# Swapping residues in a minibinder against APOBEC-3C-like

The target is the DNA dC->dU-editing enzyme APOBEC-3C-like from Hystricomorpha.

Target sequence: TFLCFEVVRQGDNRLRKGFFLNQVGPQRLHAELRFLSWFHDTWLSPYEFYQVTWYVSWSPCIECAEELTTFLANHPNVTLTIYVSRLYYHQLPAYRAGLRALAKEGACVKVMFFHDFLDCWRRFVHNGSDYFEPWDHLYQNSWDYHQILEGILK

Starting minibinder: RRRRGRGDDDDDEEDEREFQKLLFRYFMRFMPEGFLEDMSDEEKEKYRRERRRLIREILRLYRRINRNASEEDEEEFLELLLDDKR

In silico complex, binder last:
């Protein structure tokens, strides 16, 4: 999983951007949980308010969705918006329930379309003057996932 | 003969930018092999060829950026690129 993030601290509008990849090998850890550990250890304060935006290659697995939901419940000072390129195991009830739990806890979950990929490219990737080149079936894939997610979240 | 000037720093920054661009394109575009079942055989072969080409470019940049990386570090990074599951 590839996860681009932006954290804005509302009190002083201080901004931090970066990305995480999954950690593999003997100590496997998903990018979402790497973000939470980093954010908790370096930025999080009960006296501040935060807007967190993710652009991520896959929607969360069951475990990550549960950890995120618990995190948001315990930290009402954090707002989370998640843009996903693809829906991970969206056919399976447990994964669908995880997305619903996140939305119910106040996370905003959206499927990325061309303009969202372009925004992520421009904001988080040091692209120089290179334009973003879409790939075959990008729009069709995004539309299909959007319809699926809309059905999940109703 | 070692060069330690702004030219070297600019080259390192350009490599980092290119690496990040390729990572974005790889992860946002390509799925692991286990997720390709709905494609025709011809579409799968084109997809795999493009994915392999990008992996090679990413690894080339990884090695340039991480000149002191061990074989174990490189193998771990390749595992990350090829992981079929989260």
């Amino acid at each position: 999983t590839f996860l681009c993030f932006e954290v804005v601290r509302q009190g002083d509008n201080r901004l931090r951007k970066g990305f995480f990849l999954n950690q593999v090998g003997p100590q496997r850890l998903h990018a979402e949980l790497r973000f939470l550990s980093w954010f908790h250890d370096t930025w999080l304060s009960p006296y501040e308010f935060y807007q967190v935006t993710w652009y991520v290659s896959w929607s969360p697995c069951i475990e990550c969705a549960e950890e995120l939901t618990t995190f948001l419940a315990n930290h009402p000072n954090v707002t989370l918006t998640i843009y996903v390129s693809r829906l991970y195991y969206h056919q399976l009830p447990a994964y669908r329930a995880g997305l619903r739990a996140l939305a119910k806890e106040g996370a905003c979950v959206k499927v990325m379309f061309f303009h969202d990929f372009l925004d992520c490219w421009r904001r988080f990737v040091h692209n120089g003057s290179d334009y973003f080149e879409p790939w075959d079936h990008l729009y069709q894939n995004s539309w299909d996932y959007h319809q699926i997610l809309e059905g999940i979240l109703k | 003969r070692r060069r330690r000037g702004r030219g070297d720093d600019d080259d390192d920054e350009e490599d980092e930018r290119e690496f990040q661009k390729l990572l974005f394109r790889y992860f946002m575009r390509f799925m692991p092999e286990g997720f390709l079942e709905d494609m025709s055989d011809e579409e799968k072969e084109k997809y795999r060829r493009e994915r392999r080409r990008l992996i090679r470019e990413i690894l080339r940049l990884y090695r340039r950026i991480n000149r002191n990386a061990s074989e174990e570090d490189e193998e771990e990074f390749l595992e990350l690129l090829l992981d079929d599951k989260r």

Every structure and change in binding described here comes from computation, with nothing measured at the bench.

## F35L and L80A

In the starting binder, loop residue F35 rests against the target's W58, Y88 and Y89, while L80 in helix 3 meets the target's L21, N22 and V24. Shrinking both gives a large predicted loss. L35 only grazes target W58 and Y145, and A80 hardly reaches N22 and V24. Losing packing at both patches is the likely cause, though their shares can't be separated.

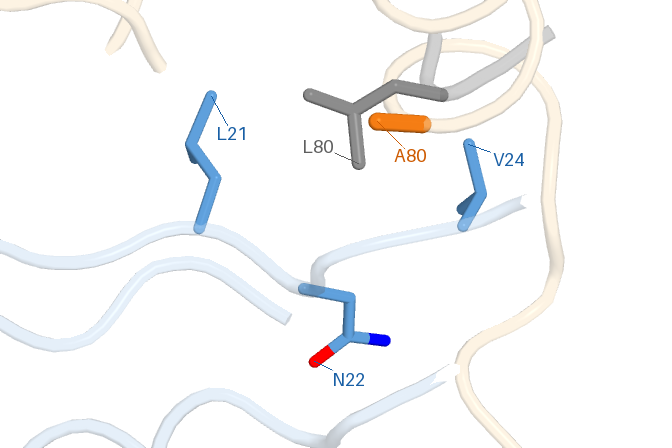
L80A beside target L21, N22 and V24, with the old side chain gray, the new one orange and target residues blue. These views use one predicted model apiece and draw its polar contacts as dashes; the text counts only contacts that most of the models share.

## Q20S and G34E

Back on the starting design, Q20 in helix 1 touches target F19, and loop residue G34 has no steady partner. This mutant ranks higher and becomes the parent. S20 sits against target H126 and hydrogen-bonds to its backbone, whereas E34 just brushes target Y89. The short hydroxyl side chain may help seat the helix, but neither swap is tested alone.

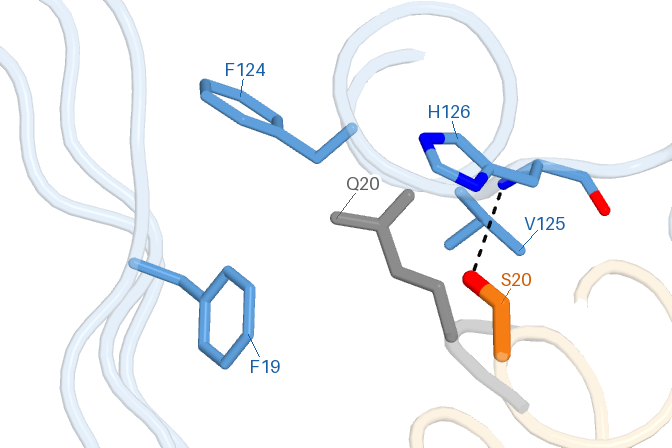
Q20S with target F19, F124, V125 and H126.

## D83Y and K85G

In the parent's tail, D83 grazes target R28, while K85 forms a salt bridge with target E32 and lies against W58 and Y88. The ranking is essentially unchanged, and the parent stays. Y83 finds no lasting contact, and G85 bonds to target R28 through its backbone. The binder's R86 gains hydrogen bonds to target T1 and Y88, so the tail may compensate by rearranging.

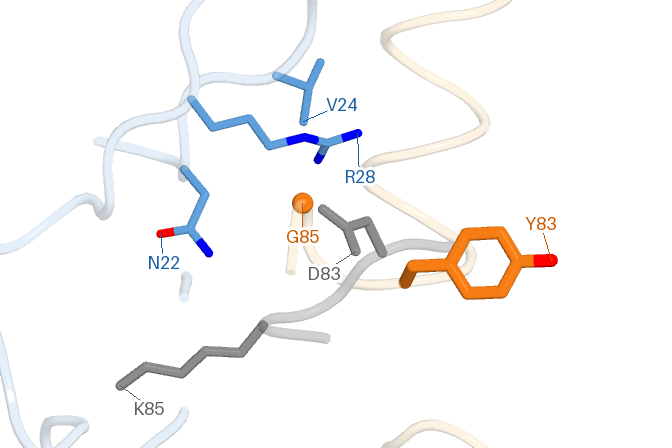
K85G and D83Y near target N22, V24 and R28, with the old binder overlaid on the new pose.

## K21H and M28H

Both swaps are in helix 1. K21 lies along target W121, V125 and N127 and pairs with D130; M28 reaches among target F2, V56, S57, M112, F117 and W135. The calculation disfavors the mutant. H21 keeps only V125, while H28 retains most of its neighbors but loses F2. Histidine probably substitutes poorly for lysine's reach and charge, methionine's flexibility, or both.

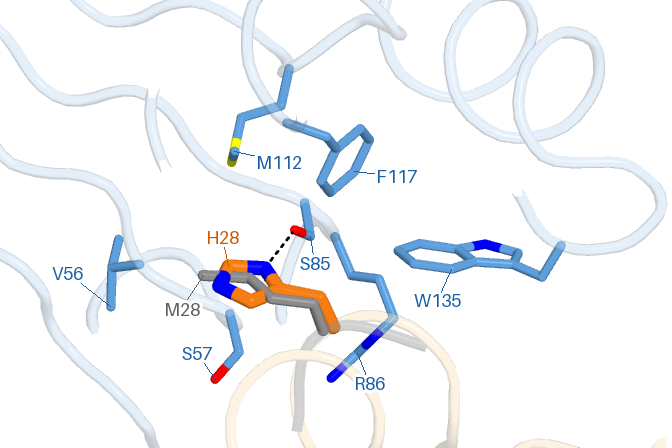
M28H among target V56, S57, S85, R86, M112, F117 and W135.

## F30Y and E76L

The binder's loop residue F30 uses its backbone to hydrogen-bond to target R86, and E76 in helix 3 touches target V24. The mutant ranks about level with the parent and is not kept. Both contacts survive, which makes sense because neither obviously depends on the groups being changed.

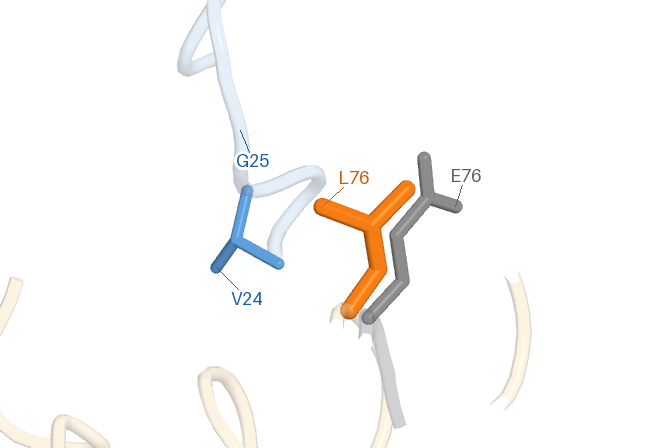
E76L next to target V24 and G25.

## S20P and F30L

Here the binder gives up the serine bonded to target H126 and the phenylalanine whose backbone meets target R86. The result is a predicted loss. P20 touches target F19 instead of H126, while L30 keeps the backbone bond and adds packing against target W58 and R86. Proline is the likelier culprit, since it lacks a hydroxyl and tends to distort helices.

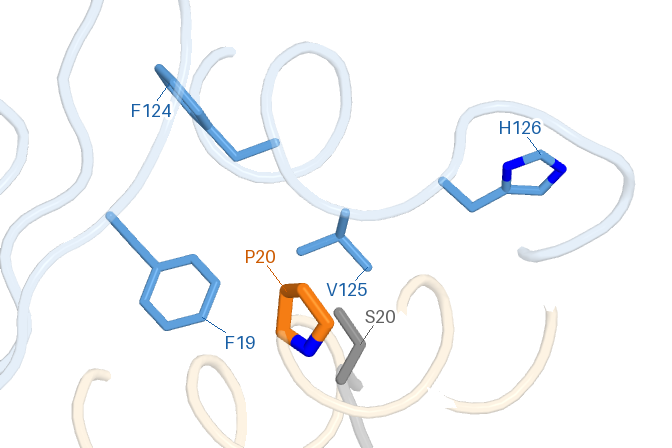
S20P with target F19, F124, V125 and H126.

## F35L and D83E

The parent's F35 contacts the target's aromatic cluster of W58, Y88 and Y89, and its D83 only skims target R28. This pair ranks lower. E83 makes a salt bridge to R28, but L35 leaves the cluster and scarcely touches target N141. The new charge pair apparently cannot make up for the missing ring.

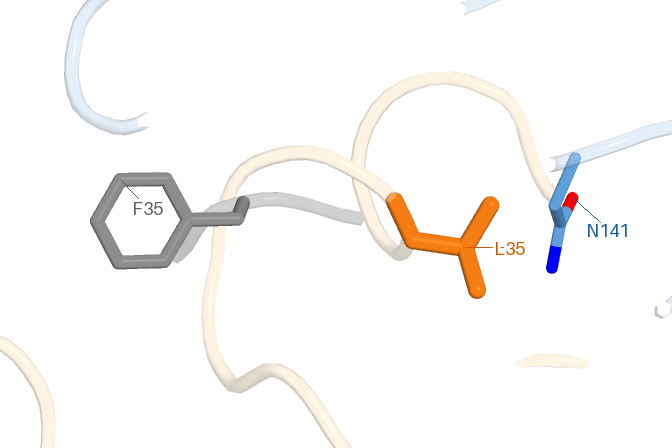
F35L near target N141, with the old binder superimposed on the new pose.

## F35W and E79F

This mutant enlarges the ring facing target W58, Y88 and Y89, and replaces E79, a helix 3 residue lying against target V24. It is disfavored by the calculation. Both new side chains keep those partners, but binder D84 loses its bonds to target W58 and R86, and binder M28 loses target M112. The added bulk may disturb contacts elsewhere.

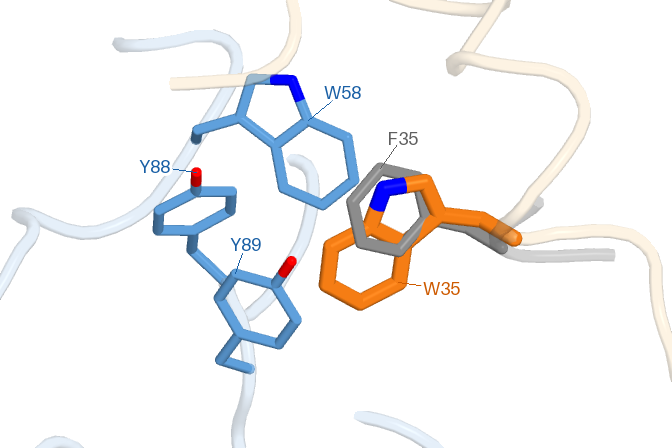
F35W against target W58, Y88 and Y89.

## L23F and F35Y

L23 in helix 1 lightly touches target F2 and L21, and F35 occupies the aromatic cluster. Swapping both brings a predicted loss. F23 packs more fully against F2 and L21, and Y35 keeps the cluster, so the local contacts don't explain it. Contacts do disappear elsewhere, including binder L80 with target V24 and binder D84 with target W58.

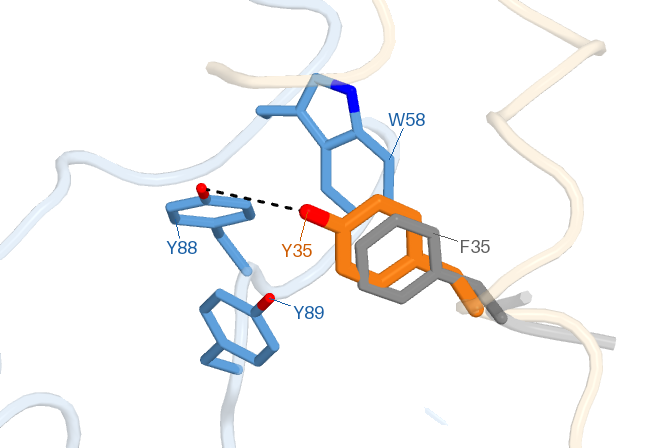
F35Y against target W58, Y88 and Y89.

## R25M and R86L

R25 in helix 1 hydrogen-bonds to the backbone of target E133, and the binder's terminal R86 brushes target R28 and Y88. The calculation shows no real preference, so the parent stands. M25 trades the hydrogen bond for packing against target W121, F132 and W135, perhaps an even exchange. L86 remains as loosely engaged as the arginine.

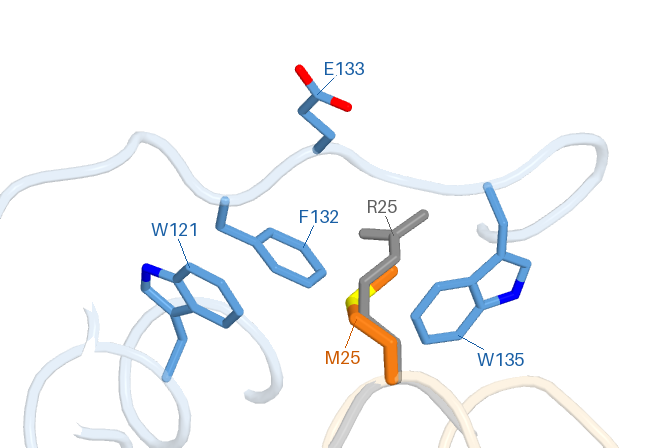
R25M with target W121, F132, E133 and W135.

## R25N and F27Y

Binder R25, bonded to target E133, now changes along with helix 1 neighbor F27, which lies against target F2 and L21. There is no clear predicted gain or loss, and neither swap is retained. N25 makes only glancing contacts, suggesting the E133 bond is dispensable. Y27 preserves both the packing and a backbone bond to target R86.

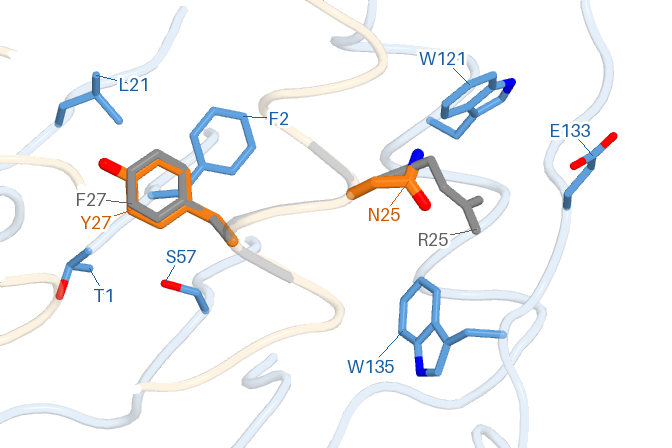
F27Y and R25N with target F2, L21, W121, E133 and W135.

## R17K and F27W

In helix 1, R17 leans on target H126 and F27 on target F2 and L21. The mutant ranks below the parent. Those contacts persist, and K17 adds target G128, but salt bridges vanish between binder K46 and target D136 and between binder D84 and target R86. The larger ring might shift the binder, though the contacts give no firm explanation.

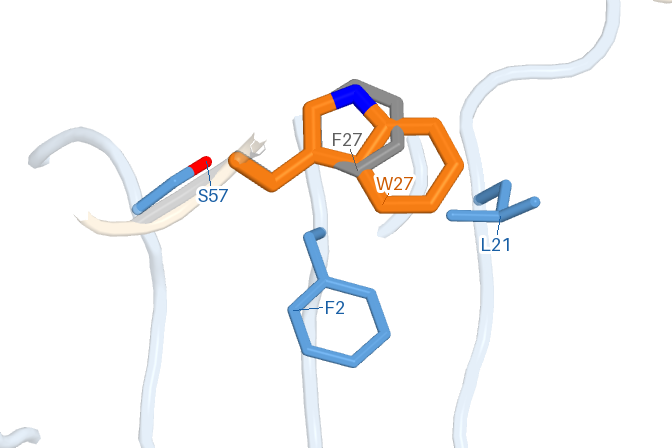
F27W beside target F2, L21 and S57.

## F24V and F30Y

F24 projects from helix 1 into a pocket of target F117, C120, W121, V125 and F132, while F30 makes its backbone bond to target R86. The calculation disfavors this combination. V24 reaches only target F2 and V125, and Y30 keeps the bond. Since F30Y is tolerated alongside E76L, an underfilled pocket is the more plausible cause.

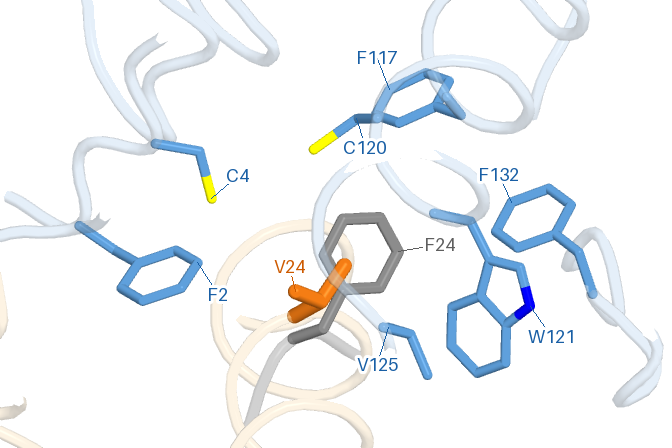
F24V among target F2, F117, C120, W121, V125 and F132.

## F27M and R86N

The binder's F27 touches target F2 and L21, and its last residue, R86, hardly engages target R28 and Y88. This mutant is favored by the calculation and becomes the parent, with Q20S and G34E still in place.

M27 keeps F2 and the backbone bond to target R86. N86 hydrogen-bonds to target W58 and, through its own backbone, to S57. The rest of the tail adjusts: binder D84 switches to target Y88, and binder K85 gains backbone bonds with target T1 and N22. A small polar end residue may let the tail settle more closely, although M27 could also contribute.

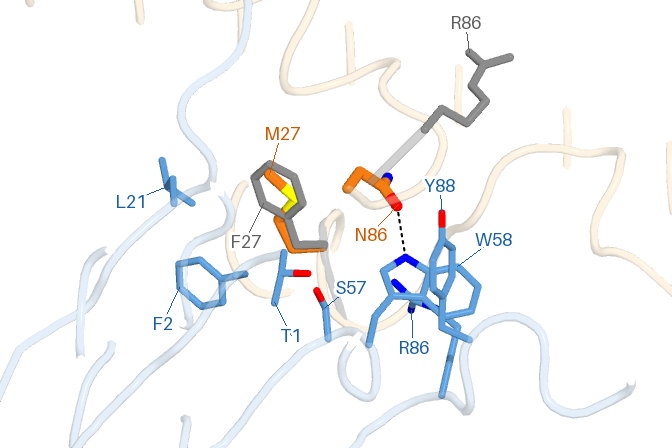
F27M and R86N with target T1, F2, L21, S57, W58, R86 and Y88.

## F35H and K85Q

In the new parent, F35 still meets the aromatic cluster. K85 runs past target H30, W58, P60, C61 and Y88, pairs with E32 and hydrogen-bonds to T1, N22 and S59. The mutant ranks far lower. Q85 is left with a backbone bond to target R28, and H35 loses target Y88. The lysine network probably matters in this tail arrangement, but K85G is tolerated in the earlier parent, so H35 may bear much of the cost.

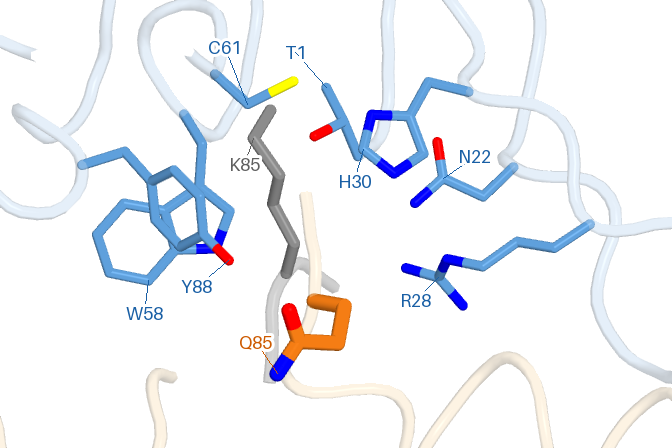
K85Q with target T1, N22, R28, H30, W58, C61 and Y88.

## R25V and L80I

Binder R25 bonds to the backbone of target E133, and L80 covers target L21, N22 and V24. The ranking hardly moves, leaving the parent in place. V25 skims target W121 and W135, while I80 holds L21 and V24 and binder D83 picks up N22. Isoleucine seems to supply enough nonpolar bulk for this patch.

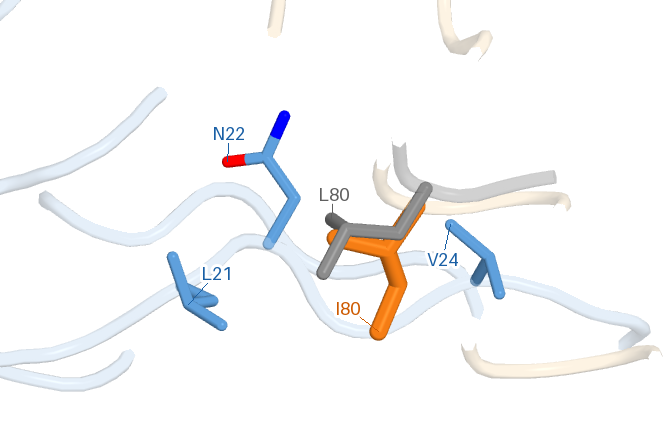
L80I beside target L21, N22 and V24.

## R25K and F30D

The parent's R25 and F30 hydrogen-bond to target E133 and R86, respectively. Changing them together produces a predicted loss. K25 has no steady partner, and although D30 keeps its backbone bond, binder M31 and F35 both lose target W58. Other mutants at position 25 are tolerated, so the likelier problem is aspartate reshaping the loop.

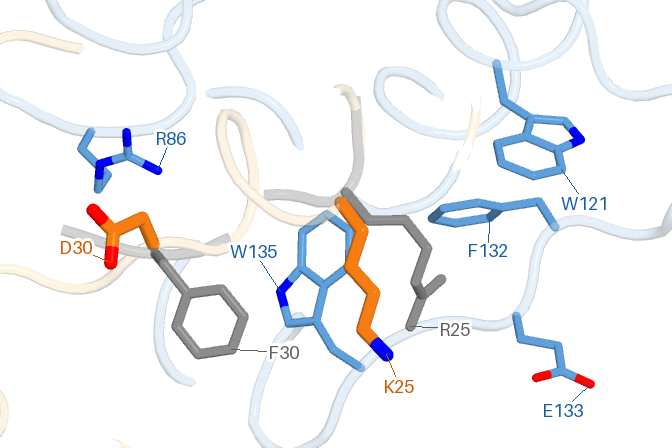
R25K and F30D with target R86, W121, F132, E133 and W135.

## Q20S, F27M, G34E and R86N together

The best design carries these swaps and ranks far higher than the start, with a confidently predicted interface.

Final sequence: RRRRGRGDDDDDEEDEREFSKLLFRYMMRFMPEEFLEDMSDEEKEKYRRERRRLIREILRLYRRINRNASEEDEEEFLELLLDDKN

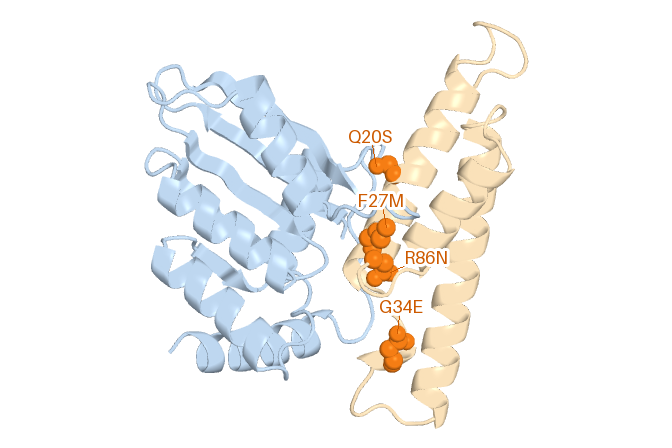
The final complex, with the target pale blue, the binder pale orange and side chains that differ from the start as orange spheres.

The predictions favor a binder whose first helix fills the target's hydrophobic pockets, with phenylalanine at 24 and flexible methionine at 28. Polar contacts support them: serine at 20 reaches the backbone of target H126, and lysine at 21 pairs with target D130. In the following loop, phenylalanine at 35 is preferred against target W58, Y88 and Y89, and helix 3 does well with leucine or isoleucine at 80. The favored tail has lysine at 85 facing target E32 and a small polar asparagine at 86, the latter tested only together with methionine at 27.

Binder position 25 is permissive, and 30 accepts phenylalanine or tyrosine. Because the swaps come in pairs, individual blame is an inference, but the predictions argue against proline at 20, histidines at 21 and 28, valine at 24, tryptophan at 27 and aspartate at 30. The most consistent warning is at 35, where every mutant that replaces phenylalanine ranks lower, even with another aromatic ring.